The target is methylmalonyl-CoA epimerase: MHFDHIGIATPDAAGLAALFEELFDAPVAHEETFDGMTVVFLELEDGYFELLEPHEEGAISKFLDKRGGGIHHVALETDDIEGALQTARDAGVGLIDEEPRPGAWGHDVAFLHPKSTGGVLVEFVSH

The starting binder is a nanobody, numbered sequentially along its chain: EVQLVESGGGLVQAGGSLRLSCVASGITGGLAWAAWYRQPPGNERDWVATIVDSSTTYADSVKGRFTVSRDNAKNTLYLQMNSLEPEDTATYYCWDFFDDIWGQGTLVTVSS

Every structure and outcome described here is predicted by computation, and none has been measured.

## Mutant 1: Asp53Asn/Thr57Arg

Both edits fall in the binder's CDR2. The starting design, our first incumbent, has no reliably placed complex, so the old residues have no known partners. Predicted binding is reduced. The mutant's placement is also uncertain, and neither edit can be singled out.

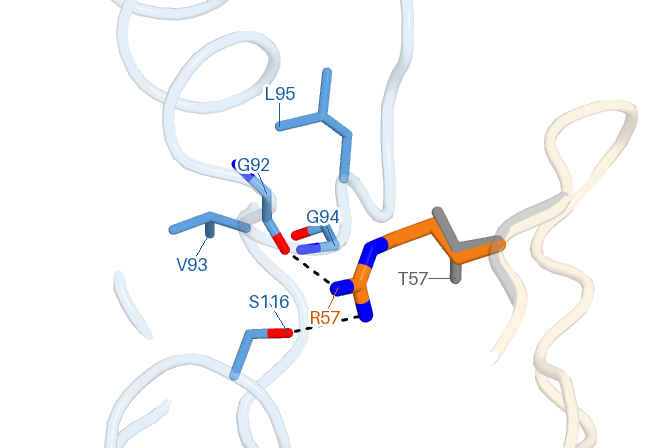
Thr57Arg near target Val93, Leu95 and Ser116, with the old binder laid onto the new pose; in close-ups the old side chain is gray, the new one orange and target residues blue. Only one of the repeated predictions is pictured each time, with dashes for its possible hydrogen bonds; only those that persist from model to model count as bonds in the text.

## Mutant 2: Thr57Ser

This edit removes a methyl group from binder Thr57, whose contacts are unknown. The mutant is expected to be a weaker binder. With no trustworthy pose, the cause stays open.

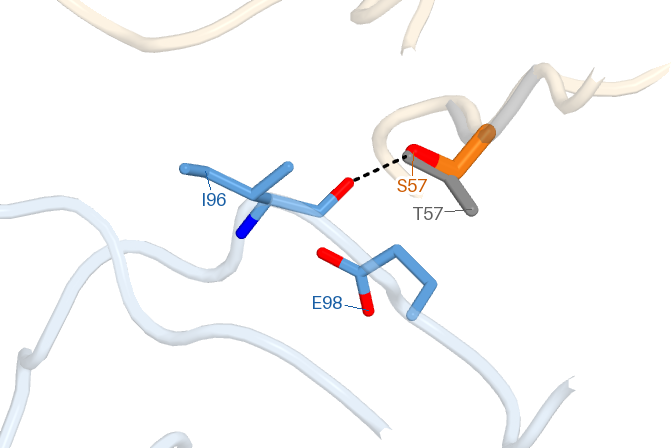
Thr57Ser near target Ile96 and Glu98, with the old binder laid onto the new pose.

## Mutant 3: Asp100Gln

In CDR3, an acid with no established partner becomes a longer, neutral amide. The result is inferior by the score. The charge may matter, but the docking is too uncertain to show how.

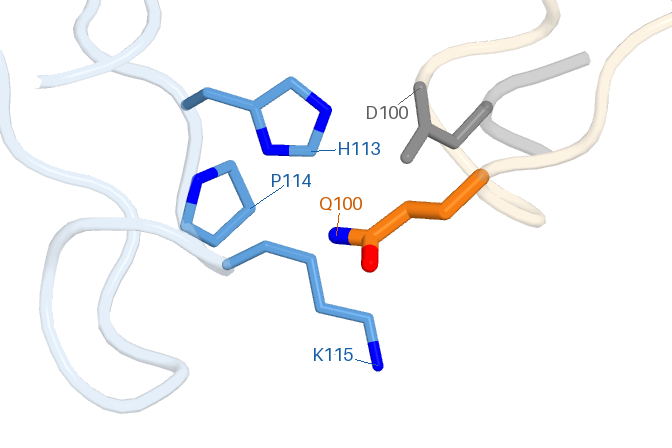
Asp100Gln near target His113, Pro114 and Lys115.

## Mutant 4: Asp53Pro/Thr57Leu

The same two unplaced CDR2 residues now become nonpolar. Predicted binding falls, again without a dependable pose. Proline restricts the backbone and leucine lacks threonine's hydroxyl, but their effects cannot be separated.

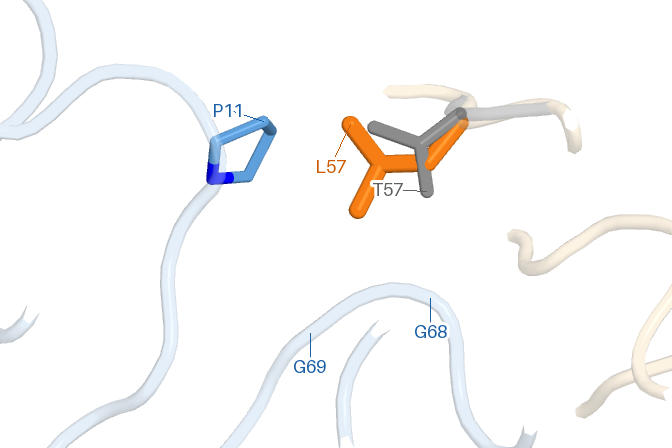
Thr57Leu near target Pro11, Gly68 and Gly69, with the old binder laid onto the new pose.

## Mutant 5: Asp99Glu

Binder Asp99, in CDR3 and without assigned contacts, grows by one methylene. Predicted binding is essentially unchanged, and the complex remains unsettled. Keeping the charge may make this a mild substitution. The starting design stays the incumbent.

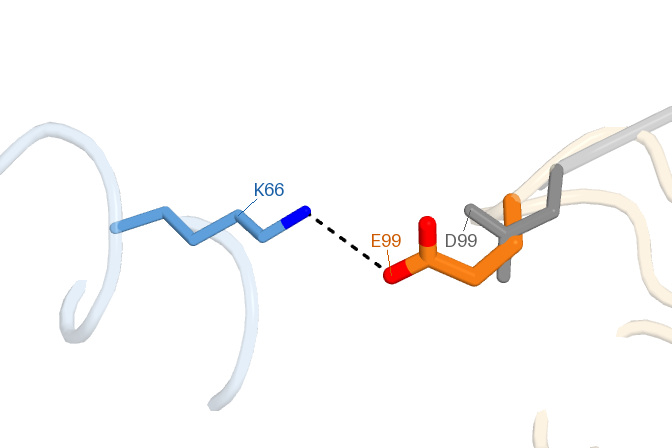
Asp99Glu near target Lys66.

## Mutant 6: Ala32Trp/Ser55Asn

Two small residues with no known contacts are enlarged, Ala32 in CDR1 and Ser55 in CDR2. Predicted binding is improved, and this mutant becomes the incumbent.

A credible pose now appears. Binder Trp32 lies against target Glu57, Gly58, Ala59 and Lys62, where a loop enters a helix, and binder Asn55 rests on Arg101 in a target strand. A broad indole plausibly suits the surface left exposed by glycine and alanine, though the gain belongs to the pair of edits.

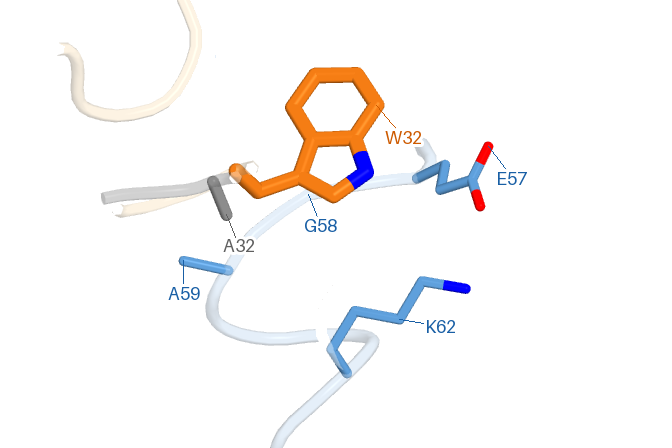
Ala32Trp beside target Glu57, Gly58, Ala59 and Lys62.

## Mutant 7: Gly29Lys/Thr50Asn

Binder Gly29, in CDR1, grazes target Lys62, while binder Thr50, in CDR2, brushes target Ile96 and Asp97. The double mutant is expected to be a much weaker binder. It has no reliable pose, and this comparison alone cannot divide the loss between the edits.

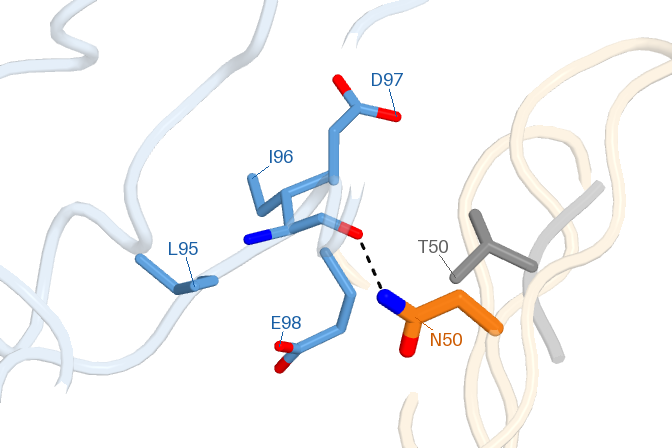
Thr50Asn near target Leu95, Ile96, Asp97 and Glu98.

## Mutant 8: Gly29Lys

Here the glycine that skims target Lys62 is replaced on its own. Predicted binding is reduced.

Yet binder Lys29 forms a salt bridge with target Glu57 and packs against Lys62 and Asp65. Target Lys62 also gains a hydrogen bond from the binder's Gly30 backbone and a salt bridge with binder Asp96. These contacts do not explain the loss. Perhaps the loop needs glycine's conformational freedom.

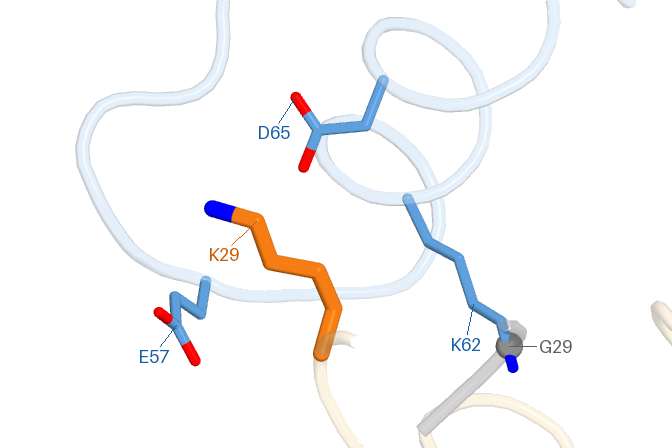
Gly29Lys with target Glu57, Lys62 and Asp65, the old binder laid onto the new pose.

## Mutant 9: Thr50Asn

The other half of the pair changes the threonine at the edge of target Ile96 and Asp97. This mutant is inferior by the score, and its placement becomes uncertain. Threonine's branched shape may support the binder's local structure. Each edit is thus unfavorable alone, and the combination more so.

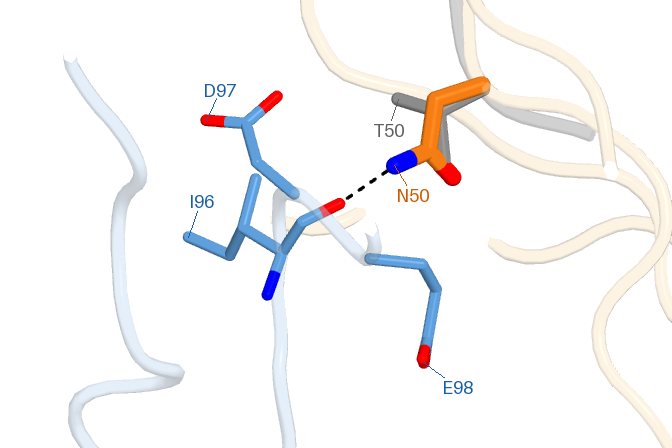
Thr50Asn near target Ile96, Asp97 and Glu98.

## Mutant 10: Asp100Ala

In the incumbent, binder Asp100 packs against target Lys115 and forms a salt bridge with it. With alanine, predicted binding drops sharply and no convincing pose remains. A methyl group cannot pair with lysine, so the missing charge is a likely cause.

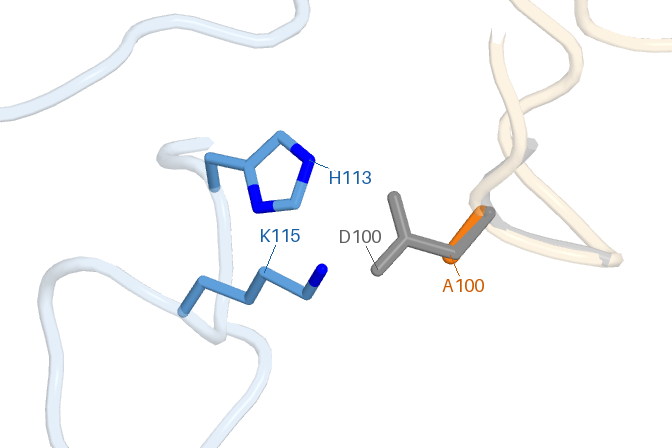
Asp100Ala near target His113 and Lys115, with the variant laid onto the earlier pose.

## Mutant 11: Trp32Arg

The binder's indole, which covers target Glu57, Gly58, Ala59 and Lys62, gives way to a flexible cation. A weaker binder is expected, and the pose is no longer dependable. Although target Glu57 offers an opposite charge, arginine probably covers this patch less well than a rigid ring.

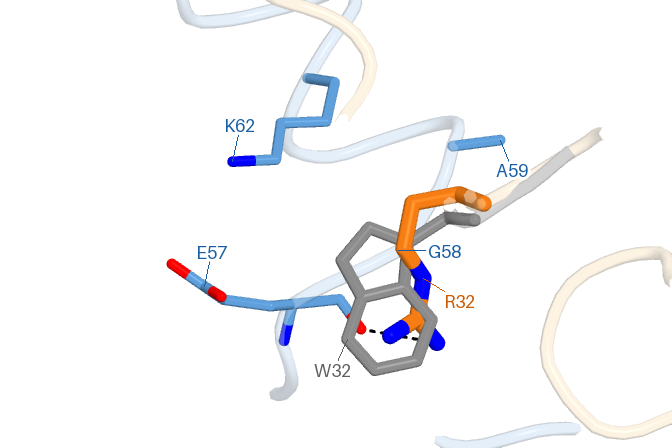
Trp32Arg near target Glu57, Gly58, Ala59 and Lys62.

## Mutant 12: Val52Asp

Binder Val52, in CDR2, packs against target Arg101. Aspartate here is far inferior by the score, and the complex cannot be placed with confidence. An acid beside arginine looks attractive, but valine may be supplying nonpolar packing, and a partly buried carboxylate is costly to strip of water.

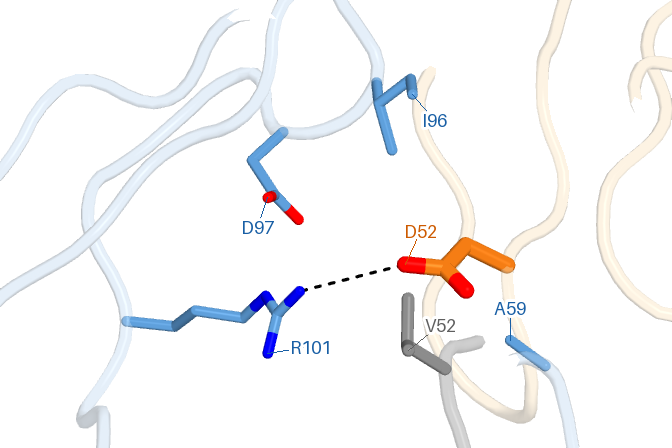
Val52Asp near target Ala59, Ile96, Asp97 and Arg101.

## Mutant 13: Trp32Ser

The tryptophan spanning target Glu57, Gly58, Ala59 and Lys62 now shrinks to serine. Predicted binding is reduced.

The pose survives, but binder Ser32 reaches only target Gly58 and Ala59. Binder Trp33 gains contacts with target Ala59 and Leu121, while binder Trp95 loses target Ile96. Together with the arginine result, this suggests that position 32 benefits from a broad aromatic face.

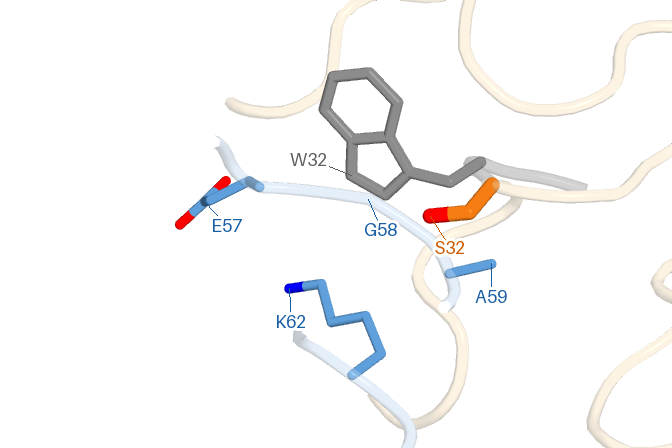
Trp32Ser beside target Glu57, Gly58, Ala59 and Lys62.

## Mutant 14: Val52Tyr/Phe97Tyr

Binder Val52 touches target Arg101, and binder Phe97, in CDR3, sits against target Ile96, Pro114 and Leu121. With both changed to tyrosine, the design is expected to bind more weakly and lacks a secure pose. Crowding at position 52 or a hydroxyl among nonpolar neighbors at position 97 could each be responsible.

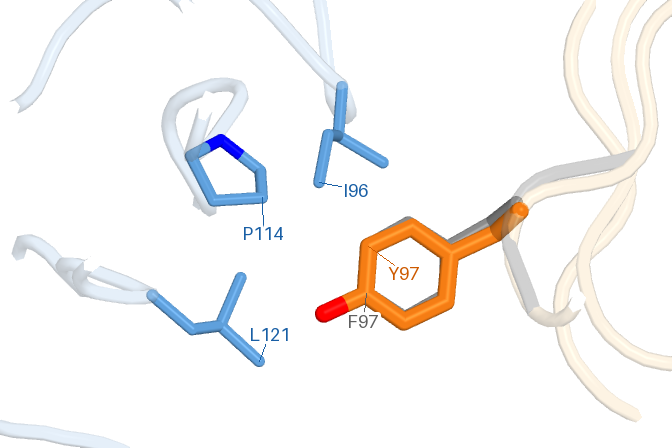
Phe97Tyr near target Ile96, Pro114 and Leu121, with the variant laid onto the earlier pose.

## Mutant 15: Asp100Tyr

An aromatic ring replaces the binder acid paired with target Lys115. Predicted binding is greatly reduced, leaving no reliable pose. Glutamine in the starting design, and now alanine and tyrosine, have all fared worse than aspartate. They differ widely in size but are all neutral, which points to the charge.

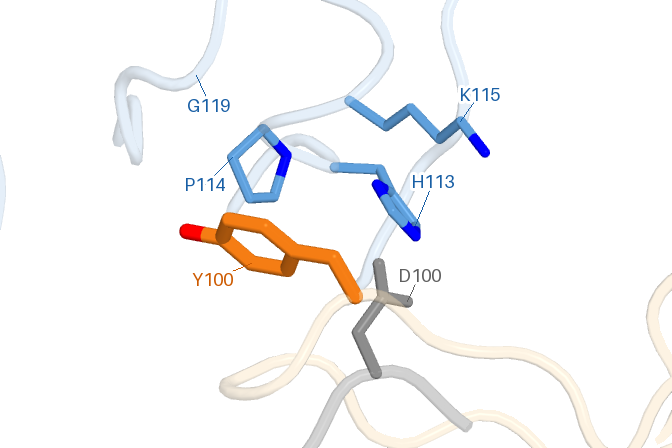
Asp100Tyr near target His113, Pro114 and Lys115.

## Mutant 16: Phe97Leu

The binder ring that contacts target Ile96, Pro114 and Leu121 becomes a smaller, branched hydrocarbon. This mutant is expected to be a much stronger binder and takes over as the incumbent.

Binder Leu97 keeps the contact with target Ile96 and makes a backbone hydrogen bond to target His113. Binder Gly30 gains a backbone hydrogen bond to target Lys62, and binder Trp33 now packs on target Ala59 and His72. Some packing is lost: binder Trp32 with target Lys62, binder Trp95 with target Ile96, and binder Asp100 with target Lys115, although that salt bridge persists. The smaller side chain probably lets the whole interface settle into a better fit.

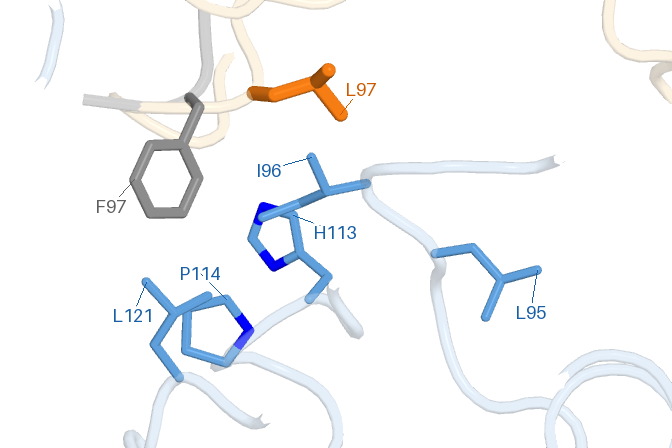
Phe97Leu among target Ile96, His113, Pro114 and Leu121.

## Mutant 17: Leu97Asp

Binder Leu97, packed on target Ile96 and bonded through its backbone to target His113, becomes an acid. Predicted binding falls steeply, and the pose becomes doubtful. Being smaller than phenylalanine is evidently not enough. The site seems to need nonpolar character, and nearby target Asp97 may also repel a carboxylate.

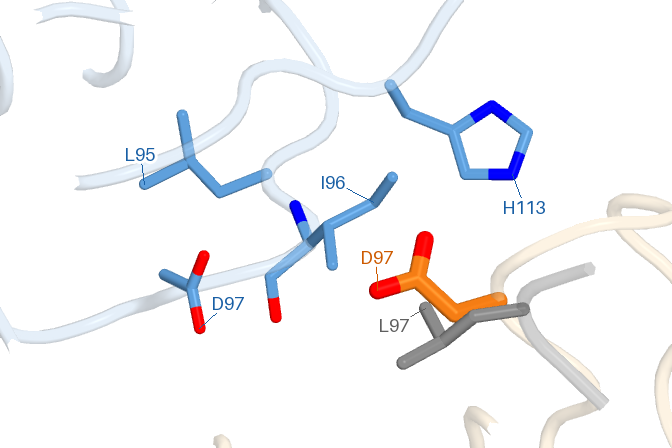
Leu97Asp near target Ile96, Asp97 and His113, with the variant laid onto the earlier pose.

## Mutant 18: Thr28Asp

Binder Thr28, in CDR1, makes only glancing contact with Lys62 and Lys66 on a target helix. The aspartate mutant is superior by the score and becomes the incumbent. Asp28 touches the same lysines just as lightly, so direct contacts do not account for the gain. Longer-range attraction to their positive charges is a reasonable inference.

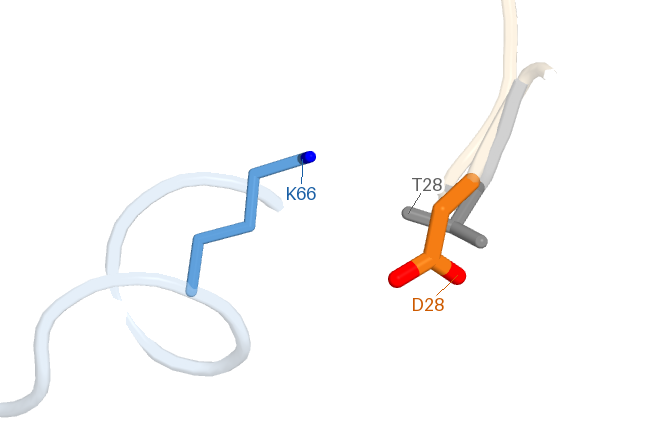
Thr28Asp near target Lys66.

## What the target wants

The best design carries Thr28Asp/Ala32Trp/Ser55Asn/Phe97Leu. It has a confidently modelled interface and is expected to be a much stronger binder than the start.

Its sequence is: EVQLVESGGGLVQAGGSLRLSCVASGIDGGLWWAAWYRQPPGNERDWVATIVDSNTTYADSVKGRFTVSRDNAKNTLYLQMNSLEPEDTATYYCWDLFDDIWGQGTLVTVSS

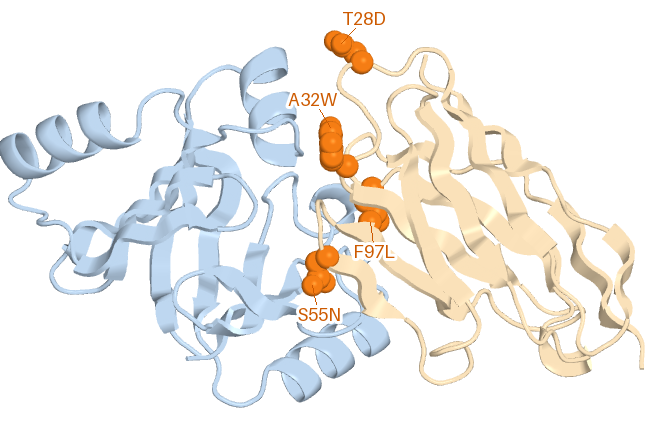
The final complex, with the target pale blue, the binder pale orange and side chains that differ from the start as orange spheres.

The predictions favor aromatic cover around target Ala59. Binder Trp32 lies over target Glu57 to Ala59, binder Trp33 reaches target Ala59, His72, Ile96, Phe111 and Leu121, and binder Phe98 packs along the target helix at Ala59, Lys62, Phe63 and Lys66. Beside target Ile96, they favor a medium-sized nonpolar residue, leucine, at binder position 97.

They also favor acids facing the target's lysines: binder Asp100 pairs with Lys115, binder Asp99 pairs with Lys62, and binder Asp28 sits near Lys62 and Lys66. Binder Val52 and Asn55 rest on target Arg101. Further modelled contacts, untested by edits, include hydrogen bonds from binder Tyr37 to target Glu98 and from binder Ser54 to target Asp35.

On the binder, the predictions argue against neutralizing Asp100, putting an acid at 52 or 97, replacing Trp32 with arginine or serine, and introducing Lys29 or Asn50. A nearby opposite charge is not enough to justify an edit, particularly when it replaces a residue that provides packing.